Biochemist: The target is an ArsR family transcriptional regulator from Oceanospirillales, possibly just one domain of it: MNTHQLAKAFKALSNENRLAIYLEILRHREGLLKPDAPQCGGGCMLADIISSLNIGAPTVSHHMKELINADLIEVEKQGKFLLCRINADTQLELEQFFSLSGQIQLESELTPAR

The starting nanobody is: QVQLQESGGGLVQPGGSLRLSCAASGTISDLFYVGWYRQAPGKERELVASILDDIGAAYAESVEGRFTISRDNVKNTLYLQMNSLKPEDTAMYYCRDYAGDSWGQGTQVTVSS

Backbone model:
């Protein structure tokens, strides 16, 4: 991931509600948007996002589009259902960035920085 | 509170077409994640098509290629264009707003010669 792509991902995650949506999708792992799933019913992940975060559906729609545009999440067709999940490649690259940032932060602790 | 109202049902001959509409009213009017279900007499209600805003849509195998779900952002209305209708498409059709977990009252579609 180059600096431009990384900055785009961080910009997408910098909004508190958008970050919360990302984390909710991450918690579901393979966030299924299956209307007829027995345990969750249709839109289980989306319903959890709306009810637990107390944000409206238009706000969720806007934030999901921002997350998709930043390659942080994906939505795809799976038969008669829509599947929403974390983009695993982007997640891995962000994890690698923070490992590198940990090394950089460790090196910069000779100068107190926050 | 979202209120949903279906319209556009009716009696058509096999091979005909209908366009169903679902209008939303109330405080949540985006119809962000919505779908169409149908229930034939003596059968369980089944998902026909769903759409997530302008991001993606999915269809039951029995209607794929014949039905098209769409949304009008200006009118905040959900549509189901039904082409090449068959007798097995006869059912009460319901729209559902997944975000608000709301259902419409239904509109009857009858396909018979």

Where does it sit?

Structural biologist: Across a helical face including target Pro58, Ser61 and Lys65, strands bearing Val75 and Leu82, and loops carrying Pro35, Asp36 and Lys80. Numbering runs sequentially along each chain, without an antibody scheme. All structures here are models, and the effects on binding are predictions from scoring them, not measurements.

Biochemist: What happens with serine in place of the nanobody's Phe32 and leucine in place of Tyr33?

Structural biologist: Predicted binding is reduced. Serine only grazes the target where phenylalanine covered Leu46, Ala57, Val60 and Ser61. Leucine still packs, but cannot make tyrosine's hydrogen bond to the backbone of target Leu33. The start remains the incumbent, our best design so far.

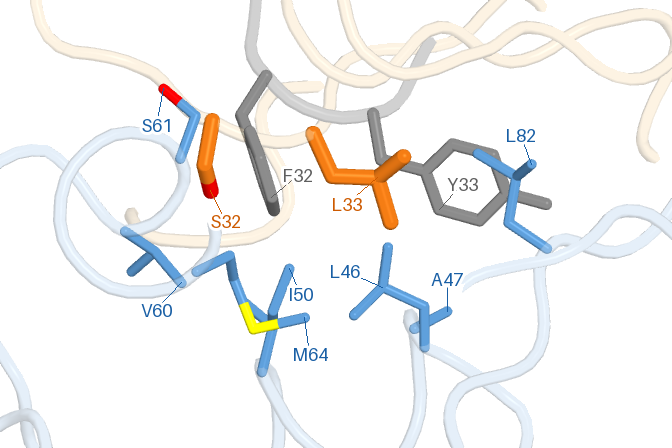
Serine in place of Phe32 and leucine in place of Tyr33 near target Leu46, Val60 and Ser61, with old side chains gray, new ones orange and target residues blue. Dashes in these pictures mark polar contacts in a single prediction; the discussion ignores those that don't recur across predictions.

Biochemist: And alanine in place of both Gly56 and Gly100?

Structural biologist: That scores above the start and becomes the incumbent. Ala56 merely brushes target Val75 and Leu82, and position 100 has no steady contact either way. Contacts explain little, though replacing glycines may stiffen the loops.

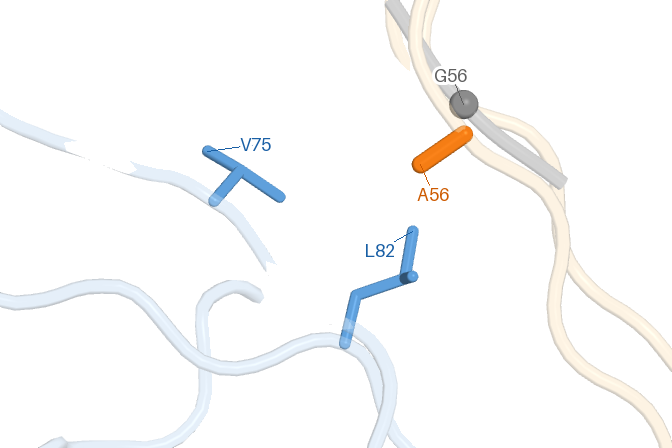
Alanine in place of Gly56, near target Val75 and Leu82.

Biochemist: Proline in place of Tyr59, with phenylalanine in place of Tyr98?

Structural biologist: Predicted affinity falls, so neither stays. Proline loses tyrosine's faint contact with target Gly79 and Lys80, and the ring at 98 moves from target Ala47 to Pro35. The pose shifts, pulling binder Leu47 off target Lys80 and Phe81.

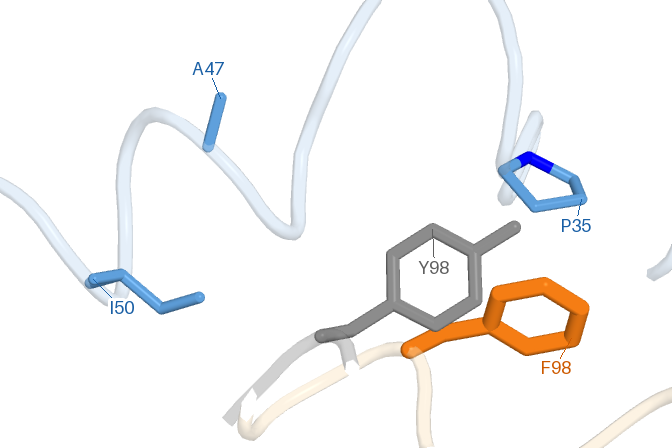
Phenylalanine in place of Tyr98, with target Pro35, Ala47 and Ile50.

Biochemist: What about phenylalanine in place of Leu52, isoleucine in place of Ala99 and asparagine in place of Asp101?

Structural biologist: The trio is expected to enhance affinity and is carried forward. Phe52 keeps leucine's contacts with target Leu46 and Val75 and adds Met64 and Ile68. Ile99 packs against target Ile50, Ala57 and Val60, where alanine hardly reached. Position 101 stays clear of the target. Fuller hydrophobic packing is the likely reason, though no mutation is isolated.

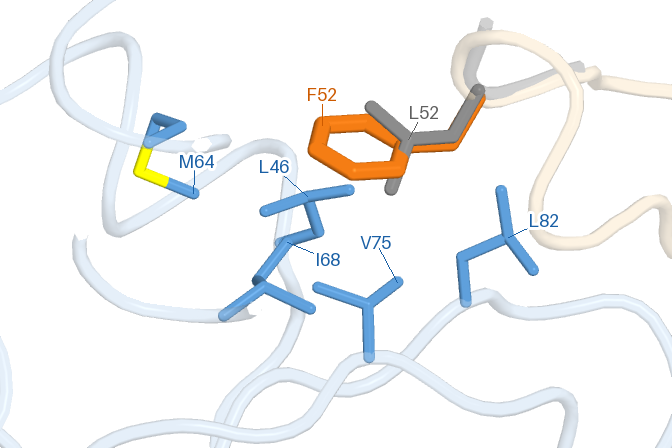
Phenylalanine in place of Leu52, among target Leu46, Met64, Ile68 and Val75.

Biochemist: Alanine in place of Ser29 and of Val34, plus threonine in place of Ala57?

Structural biologist: Predicted binding is improved, making this the incumbent. Ala29 now skims target Pro58, position 34 remains out of contact, and Thr57 touches target Lys77 and Leu82 as lightly as alanine did. The benefit may be indirect: binder Tyr33 and Ser50 gain hydrogen bonds to the target backbone at Leu82 and Lys80, respectively.

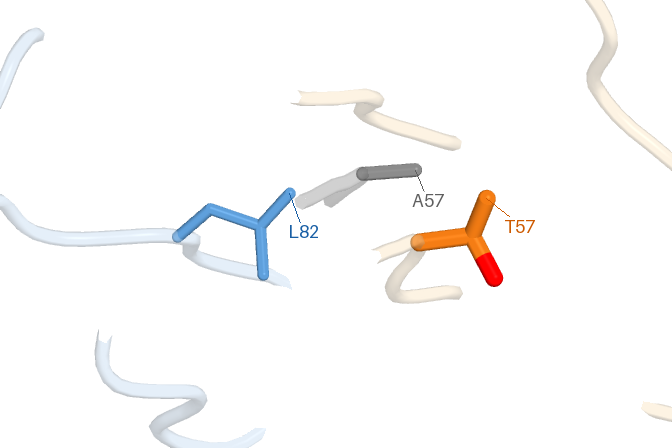
Threonine in place of Ala57, beside target Leu82.

Biochemist: Tyrosine in place of Phe32, arginine in place of Ser50 and leucine in place of Phe52?

Structural biologist: This scores far below the incumbent, and no reliable complex emerges. Ser50 lay against target Leu82 while bonding to Lys80, so a long, charged arginine may not fit. Both replaced rings also packed on the target, so the cause is uncertain.

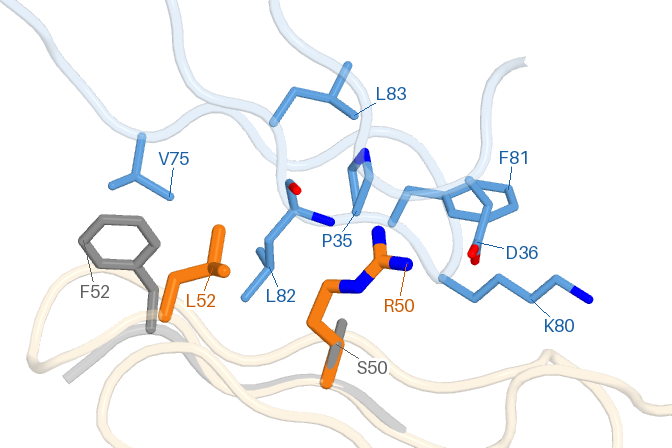
Arginine in place of Ser50 and leucine in place of Phe52, laid onto the earlier pose near target Val75, Lys80 and Leu82.

Biochemist: Suppose we have asparagine in place of Phe32, tyrosine in place of Ser50 and alanine in place of Arg96?

Structural biologist: Predicted affinity falls sharply, with no dependable pose. Alanine cannot keep Arg96's salt bridge to target Asp36, asparagine lacks the ring that lay on target Ser61 and Lys65, and tyrosine may crowd serine's spot.

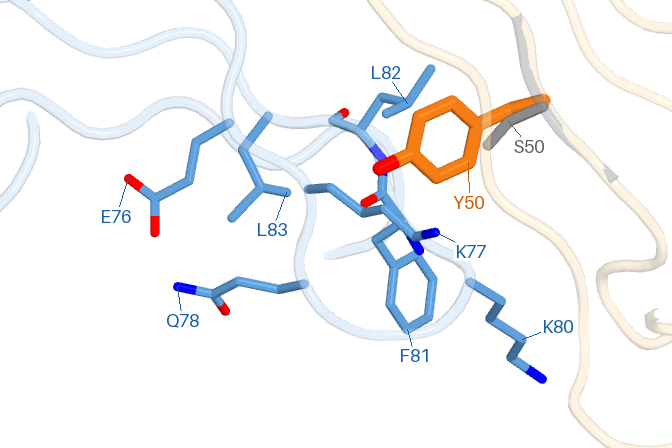
Tyrosine in place of Ser50, laid onto the earlier pose near target Lys80, Phe81 and Leu82.

Biochemist: Phenylalanine in place of Tyr33, and leucine in place of Phe52?

Structural biologist: They are predicted to weaken binding, and the incumbent stands. Without the hydroxyl, Phe33 still touches target Leu82 but cannot bond to its backbone. Leu52 keeps target Val75 and loses Met64 and Ile68.

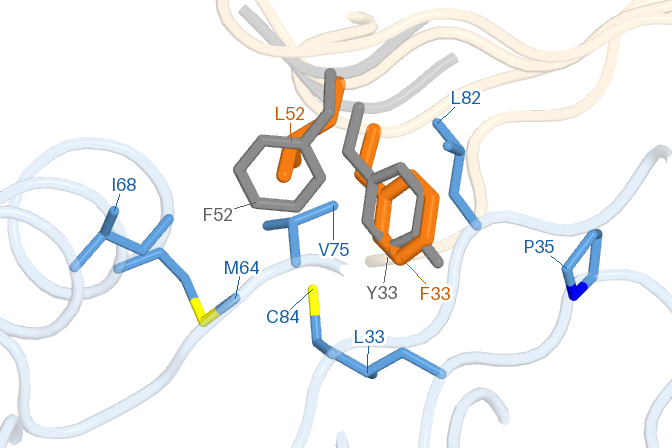
Phenylalanine in place of Tyr33 and leucine in place of Phe52, with target Met64, Ile68, Val75 and Leu82.

Biochemist: How does a step with aspartate in place of Ser50, valine in place of Ile51 and asparagine in place of Arg96 fare?

Structural biologist: Predicted binding is greatly reduced, and the placement becomes uncertain. Ile51 only grazed target Leu82. More plausibly, the trouble is putting a charge beside that leucine, or removing the positive partner of target Asp36.

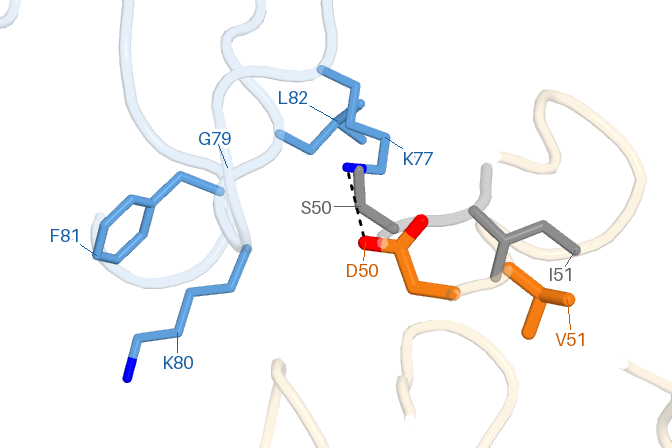
Aspartate in place of Ser50 and valine in place of Ile51, near target Lys80, Phe81 and Leu82.

Biochemist: Isoleucine in place of Phe32, with histidine in place of Tyr59?

Structural biologist: The pair scores below the incumbent. Histidine keeps tyrosine's light touch on target Gly79 and Lys80. Ile32, however, sits on target Ala57 and Pro58 instead of Ser61 and Lys65, and its neighbors Asp30 and Tyr33 lose their hydrogen bonds. Hydrophobicity alone seems insufficient there.

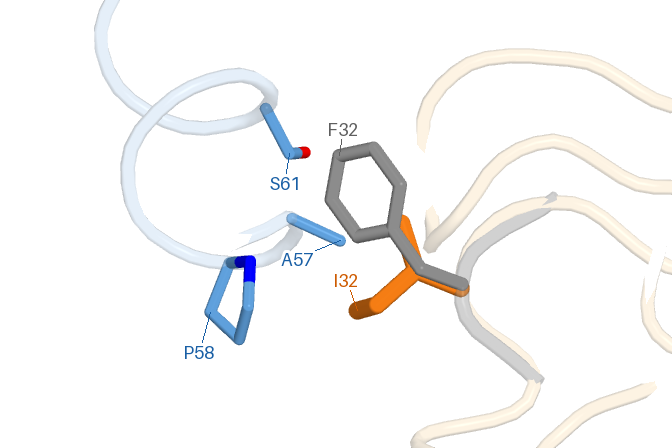
Isoleucine in place of Phe32 near target Ala57, Pro58 and Ser61, with the old binder laid onto the new pose.

Biochemist: Alanine in place of Thr57, phenylalanine in place of Tyr98 and aspartate in place of Asn101?

Structural biologist: These are expected to reduce affinity and are dropped. Their own contacts hardly change, with Phe98 still on target Pro35, so the cause is unclear. Elsewhere, binder Ser50 and Ala56 come away from target Leu82.

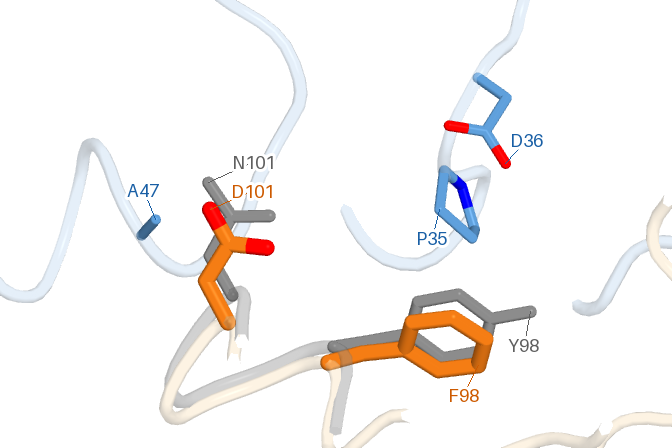
Phenylalanine in place of Tyr98 and aspartate in place of Asn101, with target Pro35, Asp36 and Ala47.

Biochemist: Now valine in place of Tyr33, tyrosine in place of Ser50 and methionine in place of Tyr98?

Structural biologist: Predicted affinity drops steeply, and no trustworthy pose remains. Both rings that packed against target Pro35 are gone, valine cannot supply Tyr33's hydrogen bond, and position 50 again carries a bulky group.

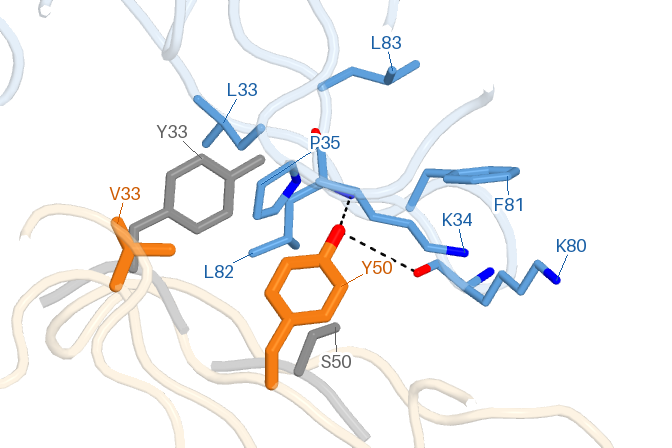
Tyrosine in place of Ser50 and valine in place of Tyr33, near target Pro35, Lys80 and Leu82.

Biochemist: Methionine in place of Asp30, and isoleucine in place of Tyr33?

Structural biologist: That is predicted to weaken binding greatly. Methionine loses aspartate's hydrogen bond to target Ser61. Ile33 trades target Pro35 and Leu82, including the backbone bond, for Leu46, Ile50 and Ser61. The pose shifts, and binder Ile55 leaves target Ile68 and Val75.

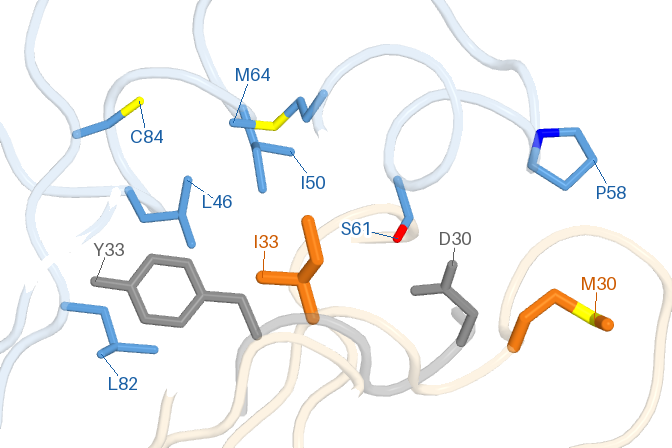
Isoleucine in place of Tyr33 and methionine in place of Asp30, with target Leu46, Ile50, Ser61 and Leu82.

Biochemist: What of valine in place of Ile55 and asparagine in place of Tyr98?

Structural biologist: It scores far below the incumbent. One carbon shorter, valine loses target Ile68 and scarcely reaches Val75, while the small, polar Asn98 leaves target Pro35. Two separate nonpolar contacts suffer together.

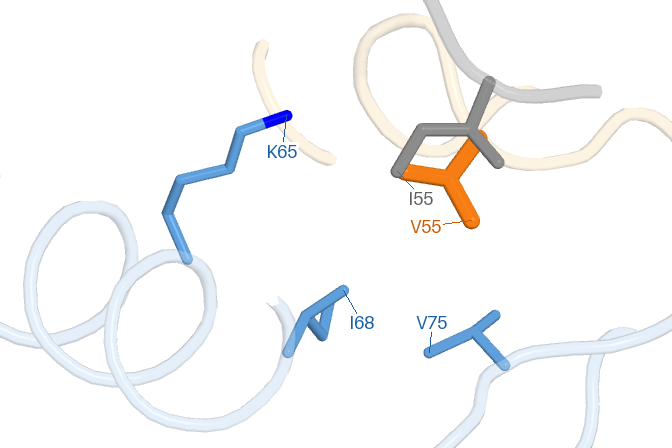
Valine in place of Ile55, near target Lys65, Ile68 and Val75.

Biochemist: Aspartate in place of Ile99, with glycine in place of Ala100?

Structural biologist: Predicted binding is much reduced. Aspartate hydrogen-bonds to target Ser61 but gives up isoleucine's packing on Ala57, Val60 and Met64. Glycine loses a faint contact with target Ala57. The new bonds probably cannot repay placing a charge on a largely hydrophobic patch.

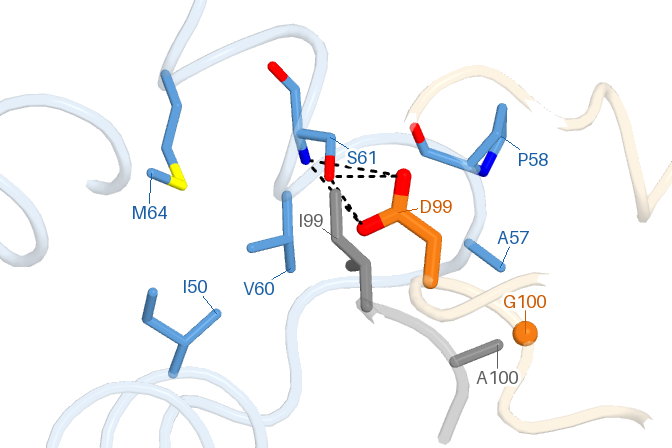
Aspartate in place of Ile99 and glycine in place of Ala100, near target Ala57, Val60, Ser61 and Met64.

Biochemist: Serine in place of Tyr98, leucine in place of Ile99 and phenylalanine in place of Asn101?

Structural biologist: Expected affinity is reduced by a wide margin. Serine no longer reaches target Pro35, and leucine keeps most of isoleucine's contacts but misses target Met64. Phe101 finds target Ala47, apparently without compensating.

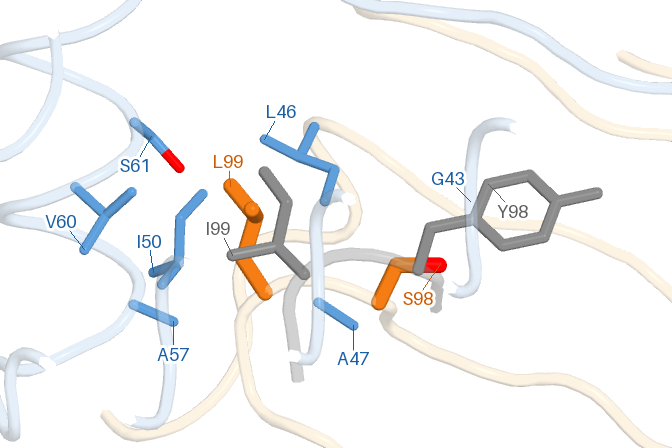
Leucine in place of Ile99 and serine in place of Tyr98, with target Ala47, Ala57, Val60 and Ser61.

Biochemist: Glycine in place of Ile28, leucine in place of Phe52 and alanine in place of Thr57?

Structural biologist: Predicted affinity falls. Position 28 stays marginal, and Ala57 gains a backbone hydrogen bond to target Lys77. But Leu52 again falls short of target Met64, suggesting that this patch suits the larger ring.

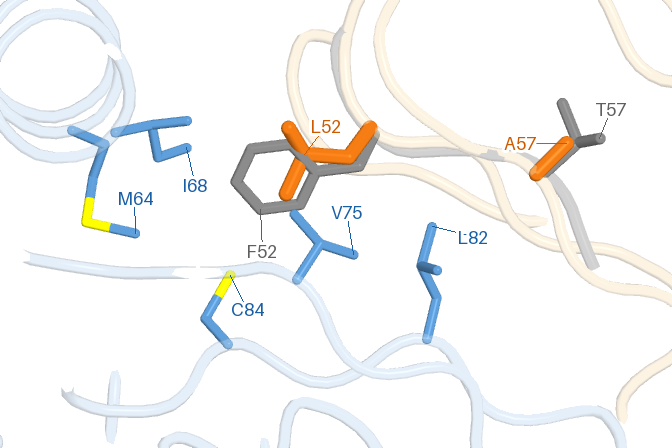
Leucine in place of Phe52 and alanine in place of Thr57, near target Met64, Ile68, Val75 and Leu82.

Biochemist: Threonine in place of Asp30, and glutamine in place of Phe32?

Structural biologist: They are predicted to weaken binding substantially. Threonine loses aspartate's hold on target Pro58 and Ser61, and glutamine keeps target Ser61 but not Lys65. The nanobody shifts, separating its Tyr98 from target Pro35, so this loop may help set the pose.

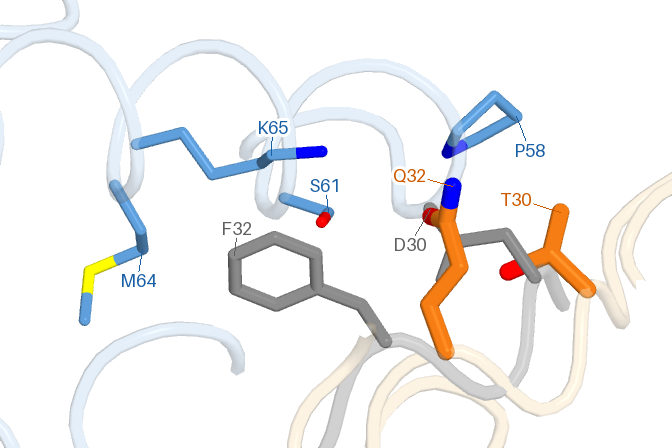
Glutamine in place of Phe32 and threonine in place of Asp30, with target Pro58, Ser61 and Lys65.

Biochemist: Isoleucine in place of Gly26, alanine in place of Asp30 and methionine in place of Asn101?

Structural biologist: This step scores below the incumbent. Ile26 only skims target Pro58, as glycine did. Met101 gains packing on target Gly43 and Cys44, but Ala30 cannot hydrogen-bond to target Ser61, which may matter more.

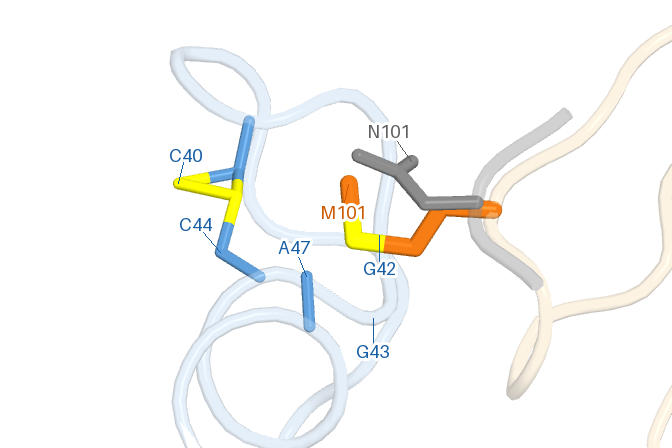
Methionine in place of Asn101, near target Gly43 and Cys44.

Biochemist: Which design comes out best overall?

Structural biologist: The one carrying Ala29, Ala34, Phe52, Ala56, Thr57, Ile99, Ala100 and Asn101. It scores far above the start, with a confidently modelled interface: QVQLQESGGGLVQPGGSLRLSCAASGTIADLFYAGWYRQAPGKERELVASIFDDIATAYAESVEGRFTISRDNVKNTLYLQMNSLKPEDTAMYYCRDYIANSWGQGTQVTVSS

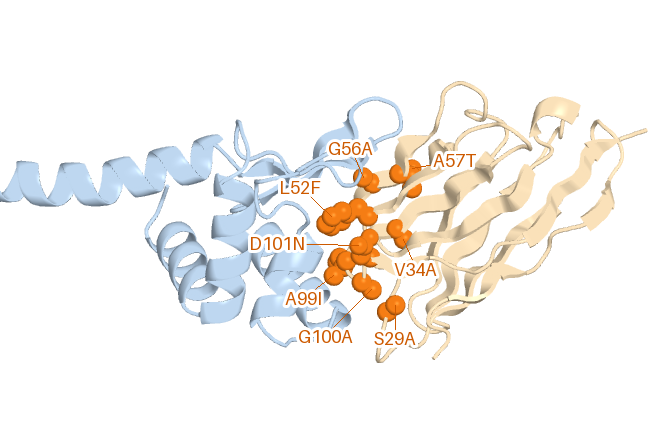
The final complex, with the target pale blue, the binder pale orange and side chains that differ from the start as orange spheres.

Biochemist: So what does this target want?

Structural biologist: The predictions favor substantial hydrophobic side chains at its center: binder Phe52 and Ile55 over target Ile68 and Val75, and Ile99 over target Val60 and Met64. They favor aromatic rings at binder positions 32, against target Ser61 and Lys65, and 33 and 98, against target Pro35.

Polar partners complete the modelled interface. Binder Tyr33 and a small Ser50 bond to the target backbone, Asp30 bonds to target Ser61, Asp53 and Asp54 pair with target Lys65, and Arg96 and Tyr37 meet target Asp36.

Because mutations came in groups, each preference is an inference. Still, the predictions argue against bulk or charge at binder position 50, aspartate at 99, shrinking the central hydrophobic side chains, and giving up those rings or polar partners for contacts at the rim.